# Tuning an antibody against an archaeal sliding clamp

An arginine sits on a loop of DNA polymerase sliding clamp 1 (pcn1) from Pyrobaculum aerophilum, putting a long, positively charged side chain beside a group of hydrophobic residues. This clamp is our target, and the binder is an antibody Fv. All structures here come from a model, and every effect on binding is predicted from those structures rather than measured.

Target sequence: MAKQVLTYIDAKEFAYIIDSISVLVEEANFLIRNDGLYLRALDVSRTAMVDLAIPKESFEEFPEVEELRFGLNFKELKKLLRRVKKGDKISMEFEEGRVRIKLIGKSVRSIVVPSIEVVGEELPTPKVVYTAMVKAASDVLATAVKDADAVADEVKFEASEEALIISASSDKGEVEVKLDKNSELVYEFDVKEPASARFSLEYLVDITSKTSKISDIVTIELATAKPIYLSFDIPAGGKISYFIAPRVE

Starting antibody: VH: QVQLQQSGPGLVKPSQTLSLTCAISGDSVSSNSAAWNWIRQSPSRGLEWLGRTYYRSKWYNDYAESVKSRITINPDTSKNQFSLQLNSVTPEDTAVYYCARDEGSQASMEDYFGTGAFDIWGQGTMVTVSS VL: DIQMTQSPSSLSASVGDRVTITCRTSQSISSYLNWYQQKPGKAPKLLIYAASSLQSGVPSRFSGSGSGTDFTLTISSLQPEDFATYYCQQSWTFGQGTKVEIK

Backbone model:
Amino acid sequence: MAKQVLTYIDAKEFAYIIDSISVLVEEANFLIRNDGLYLRALDVSRTAMVDLAIPKESFEEFPEVEELRFGLNFKELKKLLRRVKKGDKISMEFEEGRVRIKLIGKSVRSIVVPSIEVVGEELPTPKVVYTAMVKAASDVLATAVKDADAVADEVKFEASEEALIISASSDKGEVEVKLDKNSELVYEFDVKEPASARFSLEYLVDITSKTSKISDIVTIELATAKPIYLSFDIPAGGKISYFIAPRVE
Amino acid sequence: QVQLQQSGPGLVKPSQTLSLTCAISGDSVSSNSAAWNWIRQSPSRGLEWLGRTYYRSKWYNDYAESVKSRITINPDTSKNQFSLQLNSVTPEDTAVYYCARDEGSQASMEDYFGTGAFDIWGQGTMVTVSS
Amino acid sequence: DIQMTQSPSSLSASVGDRVTITCRTSQSISSYLNWYQQKPGKAPKLLIYAASSLQSGVPSRFSGSGSGTDFTLTISSLQPEDFATYYCQQSWTFGQGTKVEIK
């Protein structure tokens, strides 16, 4: 029987990836194909989607399989990952009905968790034609979203030829954050057509907070009254990204 | 049990407006979980989606690019119906026209997957465009 | 726009045969593809949604499979009422149809 082992060099980075996914879901299926590790999941309310893709080249060891699907409960996995230290590797060995997870550092620590059946279909890529793209410092977005959350339960994103404006308003106050296209915190700015949409803050604070530990750069894509797309490159390779459906009026 | 009943004339002269109505029973045209579609079928084009109307806190429309300049789909909540108007018709608009429901979720990412499954169909209306 | 090609465009089969119809899309869509049956003079009827999910009231001899760009509708044992035209659909686009005829 061929050995089915996946080893990721940076266990702490992997822990941040798991934390980021768990903002939306308590459990999900991972999919291993011959070219990488994938995950795509909707939150319970079906208003937000997380998409993970890590190419096999990002792993020290990667299974030789056509396709291997396994579901994990993140509560159990996160308990182990709290013990991760800088420099540790993480290894996952896939067995019938279970996964053996090892943290490999000065010593080897391991647990065995069940592989669970998570019901769900593969999710397609949302059909959105984006007209505005901004790459910026990820902590700037995290701060803007956190400021918006202090005054409201929704946030407005407005892209113009000159700037991206992130704003929120309620009877508690108003917040406006302007990311000028010429700001040193804006790395790319491509607005082919102005875009405006409103989003729930339900997940945005936690998404941006968790993912800023993975990447210093966020790619933001917008189109009027369409889902926002947030993308974060993983340093070891691959990408974690999110779609969030717009609020409708 | 949801049913869709179509009505409208079967013959339309070129350059005039094709008008059809679809009556809904067992569901509401303002349902948060549904969208209301028009689809046509001809030997030369096969099945062709034309557009939809749906309510998600307000009314929305999506129209196929091929007919976007000529089409209007309107809900009528008082009669629990929705209509199709297709302006400036030509013989190429000759087809069997169907109304159909697709199931979605209120304010969900599923609205953007473009994978709507048409689970309930009207009986069809043959419309001939001829002088 | 997504382009969809069904294969074959027609086939002849006998009652009891296993029938396989394929649908190829121009873009990857994961598992979101739907299958319909249409008999002459009738509206299409939804059989399979999301590539493999059986619509309520549809016999279990119908099944769907596939992902990415390649999808398959299978009728495990063809019945007399299954002679019809079958369509795949995604992203508001329909395939050209596959006619299943009695041999």

Antibody residues are labelled heavy or light and numbered sequentially along each chain; residues without a chain label belong to the target. Each candidate is made from the best design so far, called the template, and compared with it. The first template is the starting antibody, which cannot be placed reliably on the clamp.

## Heavy E103Y and light W92Y

Pairing heavy E103Y with light W92Y leaves computed binding as poor as before. An acid in CDR-H3 becomes an aromatic residue, and a tryptophan in CDR-L3 becomes the smaller tyrosine. Neither version settles into a dependable position, so there are no contacts to compare, and the template stays.

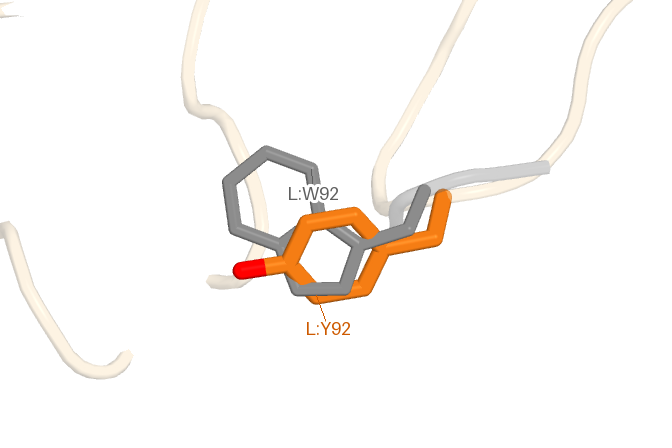
Light W92Y, with the old side chain gray and the new one orange; target residues, blue in the close-ups, are too distant to appear here. Each close-up shows one of several predicted models, with close polar atoms joined by dashes; a bond that most other predictions lack is treated as absent in the text.

## Heavy G104T/S105P and light W92Y

Heavy G104T/S105P with light W92Y is predicted to make little difference. Replacing glycine and adding proline would generally stiffen a loop such as CDR-H3, but the antibody's placement remains uncertain. The candidate is set aside.

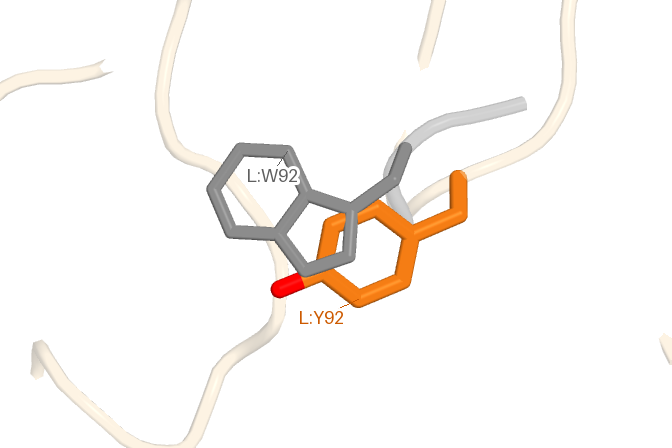
Light W92Y, with no target residue near enough to draw.

## Light S28R/W92Y

With light S28R/W92Y, computed binding goes up slightly. CDR-L1 gains a long, positive arginine in place of a small serine, alongside the tyrosine in CDR-L3. The complex is still too uncertain to explain the gain, and neither change is tested alone. Both enter the template.

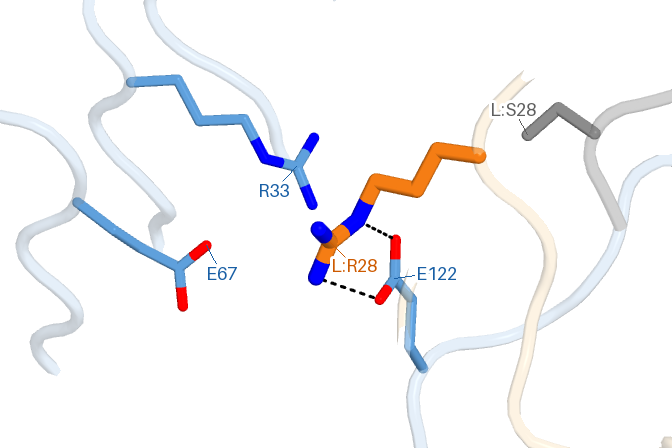
Light S28R with target R33, E67 and E122.

## Heavy G114D/T115S and light R28S

Computed binding goes down when heavy G114D/T115S joins light R28S. CDR-H3 trades a flexible glycine for an acid and loses a methyl group next door, while light 28 returns to serine. Without a trustworthy structure, the cause stays open. The template is unchanged.

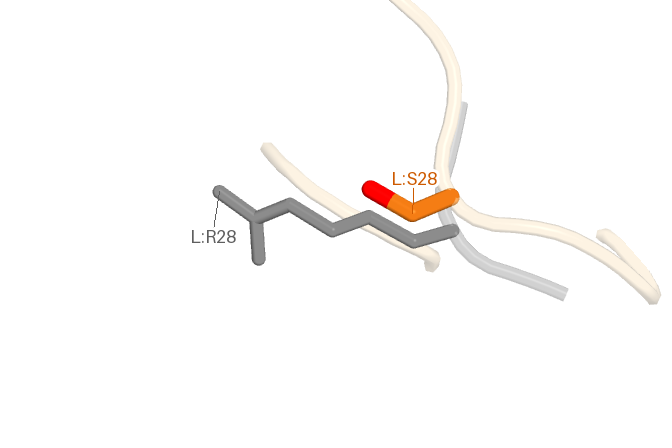
Light R28S, with the old binder laid onto the new pose and no target residue in range.

## Heavy Y112W and light R28S

Together, heavy Y112W and light R28S are predicted to be slightly harmful. Tryptophan brings a larger ring system to CDR-H3 and lacks tyrosine's hydroxyl. Neither design docks convincingly, and the lost arginine could matter as much as the added bulk. Both changes are dropped.

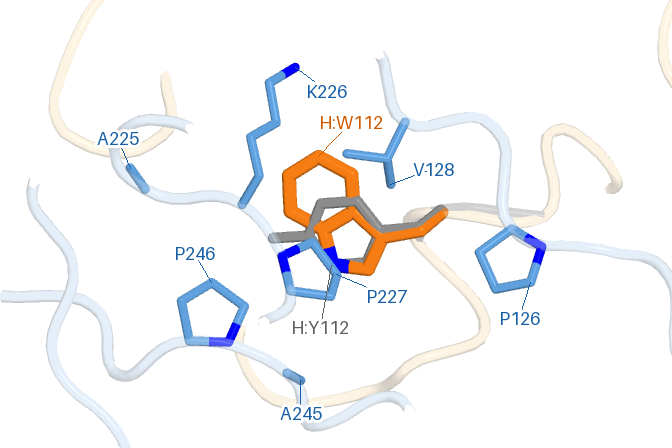
Heavy Y112W among target residues including P126, V128, K226, P227 and P246.

## Heavy D111E

Heavy D111E alone sends computed binding up sharply. This CDR-H3 change keeps the negative charge and lengthens the side chain by one methylene, and the antibody now takes a well-defined position. Yet heavy E111 has no lasting contact with the clamp, so its contacts do not explain the gain. It may influence the loop's shape.

Its neighbors do the touching. Heavy M109 nestles into a largely hydrophobic pocket lined by L42, T47, A48, P126, P227, F243, I244 and A245, and its backbone hydrogen-bonds to that of R46, the loop arginine. Heavy E110 forms a salt bridge with the same arginine. This candidate becomes the template.

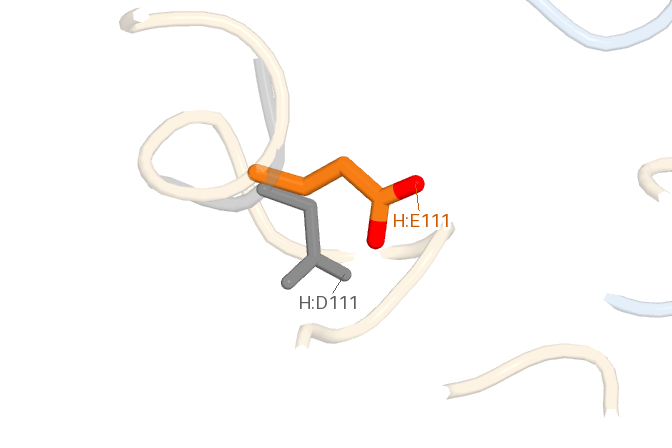
Heavy D111E, with no target residue close enough to show.

## Heavy E111D/G116H and light R28S

The combination of heavy E111D/G116H and light R28S is predicted to be very harmful. Neither CDR-H3 position engages the target steadily, before or after. Light R28 forms a salt bridge with E122 in the template, despite lying near the positive R69, whereas serine only grazes E122.

Elsewhere, heavy Q106 loses contact with P246, and heavy Y112 with K226. That suggests a shift in CDR-H3, though no single change can be blamed. The template stands.

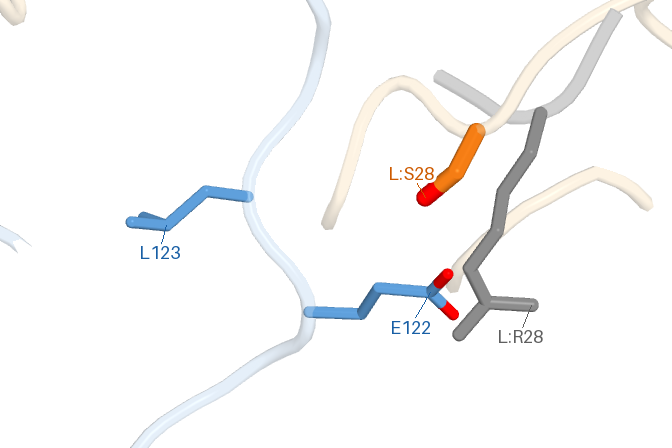
Light R28S near target E122 and L123, with the old binder laid onto the new pose.

## Heavy K58E/E111D and light R28S

Computed binding drops steeply with heavy K58E/E111D and light R28S. In the template, heavy K58 in CDR-H2 makes a salt bridge with E193 and rests against T224. Glutamate would face that acid with a like charge, a plausible reason why the candidate has no clear placement. The accompanying reversions could also be responsible, and nothing is kept.

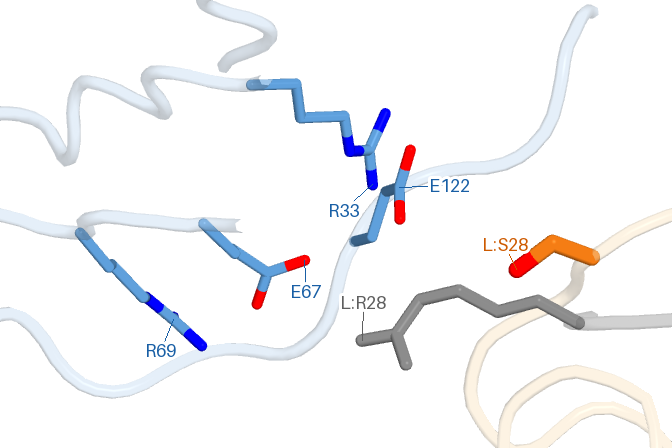
Light R28S with target R33, E67, R69 and E122.

## Heavy E111D and light R28S/A50K

Heavy E111D plus light R28S/A50K brings computed binding far down. Light A50 in CDR-L2 has no persistent target contact to lose, and where the longer, charged lysine would go is unclear because the modelled complex becomes unreliable. The same reversions are present again, making them a suspected common cause. The template stays.

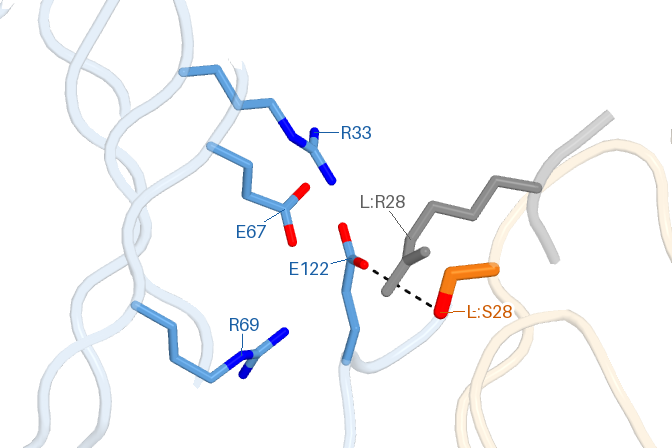
Light R28S, shown beside target R33, E67, R69 and E122.

## Heavy E110A/E111D and light R28S

Heavy E110A/E111D with light R28S is predicted to do serious harm. Heavy E110 in CDR-H3 lies against R46 and pairs with its charge. Alanine is too short and neutral to do that job, and the antibody loses its defined position. The reversions again prevent us from weighing the salt bridge separately, and the candidate is discarded.

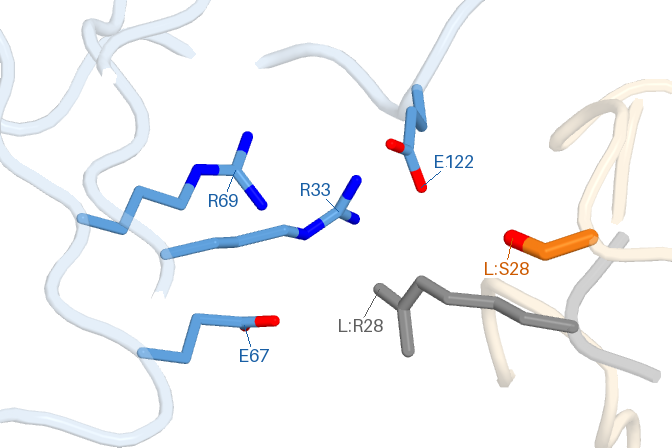
Target R33, E67, R69 and E122 around light R28S.

## Heavy Q106P/M109I/T115P/G116D

Computed binding edges up with heavy Q106P/M109I/T115P/G116D, all in CDR-H3. The branched heavy I109 occupies the same pocket as methionine, exchanging contact with P126 for M49 and keeping the backbone hydrogen bond to R46. Heavy P106 retains the glutamine's contact with V248 but gives up P246. Heavy 115 and 116 still have no stable target partner.

Nearby, heavy S108 gains a hydrogen bond to the R46 backbone, heavy E110 reaches L42, and heavy Y112 meets P126. Heavy F113 lets go of L42, and light S31 of E121. The prolines may help set the loop's shape, but their effect is not isolated. All four changes are carried forward.

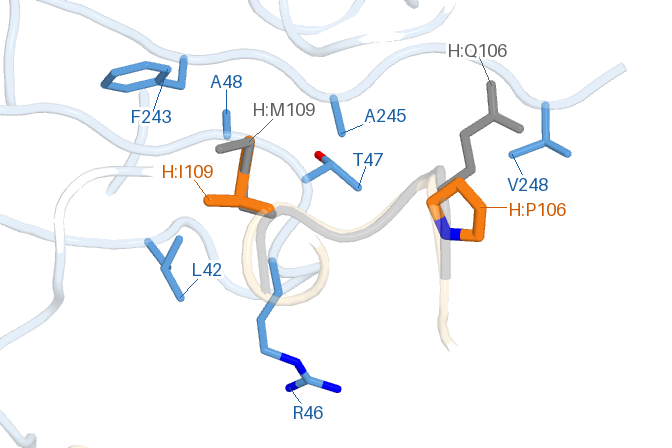
Heavy M109I and Q106P with target residues including L42, R46, F243 and V248.

## Heavy I109M/E111D and light R28S

Reverting through heavy I109M/E111D and light R28S is predicted to be harmless, with no real gain. Methionine touches P126 again instead of M49, and heavy 111 still lacks a steady contact. Light R28 now sits near R69 without its earlier salt bridge, while the serine replacing it lies against E122 and makes a backbone hydrogen bond there.

Light I29 also picks up P124, light S30 hydrogen-bonds to E121, and heavy N32 meets V248. These gains may offset heavy E110 leaving L42 and heavy Y112 leaving P126. The template stays, but with this version of CDR-H3, the pair of heavy E111 and light R28 appears dispensable.

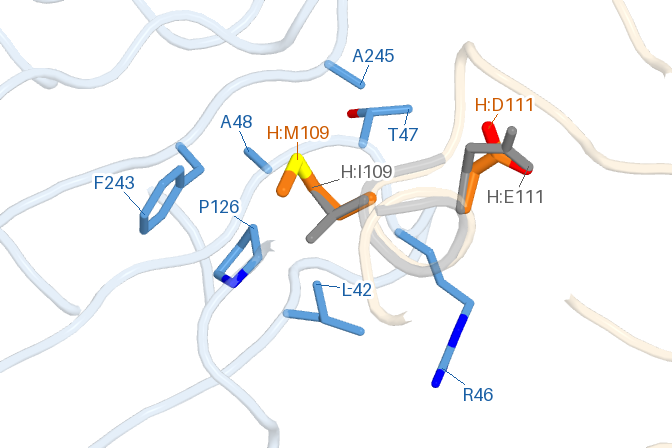
Heavy I109M and E111D with target residues including L42, R46, P126 and F243.

## Heavy I109M

On its own, heavy I109M leaves computed binding about level. The pocket contact again moves from M49 to P126, and the backbone bond to R46 survives. Heavy N32 gains V248, heavy E110 loses L42, and light R28 pairs with E67 while approaching the like-charged R33.

The pocket seems to accept either aliphatic side chain, so the earlier small gain probably owes little to isoleucine. The template keeps heavy I109.

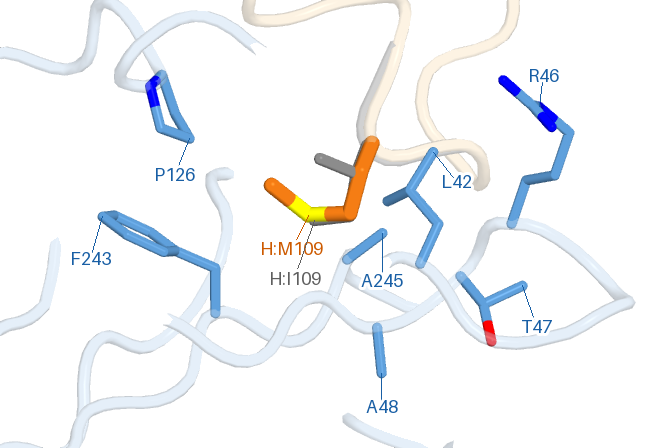
Heavy I109M amid target L42, R46, T47, A48, P126, F243 and A245.

## Heavy S57F/I109W

With heavy S57F/I109W, computed binding falls a long way. In the template, heavy S57 in CDR-H2 just brushes T224, A225 and E249, while heavy I109 is surrounded by pocket residues. With large aromatics at both positions, no credible placement remains. Tryptophan may be too broad and rigid for a pocket that takes methionine or isoleucine, or phenylalanine may crowd the edge of the site. Neither is kept.

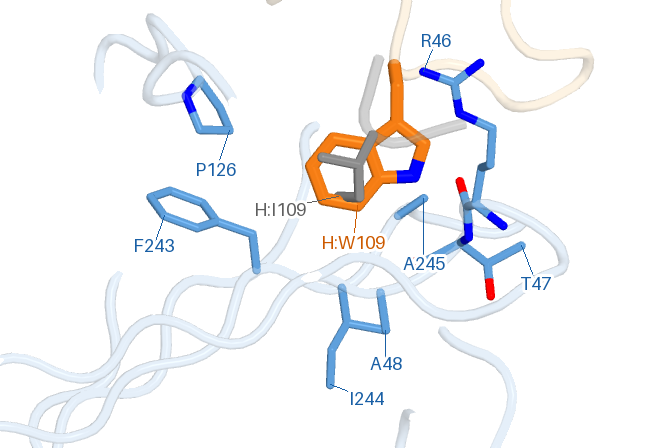
Heavy I109W with target residues including R46, A48, P126, F243 and I244.

## The resulting design

The best design carries heavy Q106P/M109I/D111E/T115P/G116D and light S28R/W92Y. Its computed binding is far above that of the start, and its interface is predicted with confidence.

Final antibody: VH: QVQLQQSGPGLVKPSQTLSLTCAISGDSVSSNSAAWNWIRQSPSRGLEWLGRTYYRSKWYNDYAESVKSRITINPDTSKNQFSLQLNSVTPEDTAVYYCARDEGSPASIEEYFGPDAFDIWGQGTMVTVSS VL: DIQMTQSPSSLSASVGDRVTITCRTSQRISSYLNWYQQKPGKAPKLLIYAASSLQSGVPSRFSGSGSGTDFTLTISSLQPEDFATYYCQQSYTFGQGTKVEIK

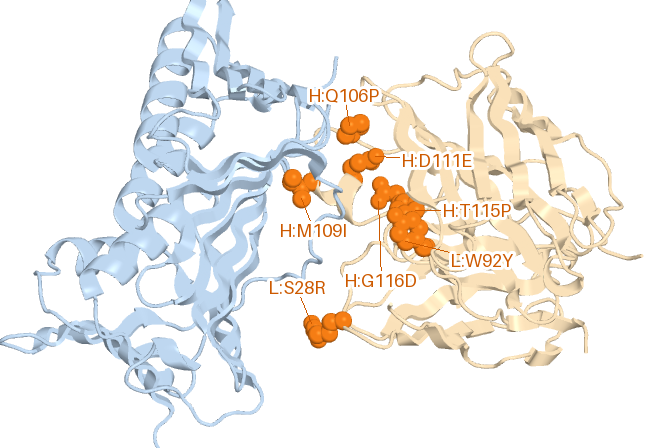
The whole final complex, with the target pale blue, the binder pale orange and side chains that differ from the start as orange spheres.

## What this target wants

The predictions favor an interface centered on CDR-H3. Heavy 109 supplies a medium-sized hydrophobic side chain, isoleucine or methionine, to the pocket around L42 and F243. R46 is held through its backbone by heavy S108 and I109, and through its charge by the acidic heavy E110. Aromatic rings cover the adjoining surface, with heavy Y112 against P126, V128, K226, P227 and P246, and heavy F113 against M49, L123, P124 and P126.

CDR-H2 adds polar support: the positive heavy K58 pairs with E193, while heavy Y54 and Y60 hydrogen-bond to K226 and the T224 backbone, respectively. Positions without contacts deserve attention too, since glutamate at heavy 111 gives a large predicted gain in one version of the loop, although aspartate is tolerated in another.

The predictions argue against placing bulky aromatics at heavy 57 and 109 together. Removing the acid at heavy 110 or reversing the charge at heavy 58 also looks risky, though each is tested only alongside other changes.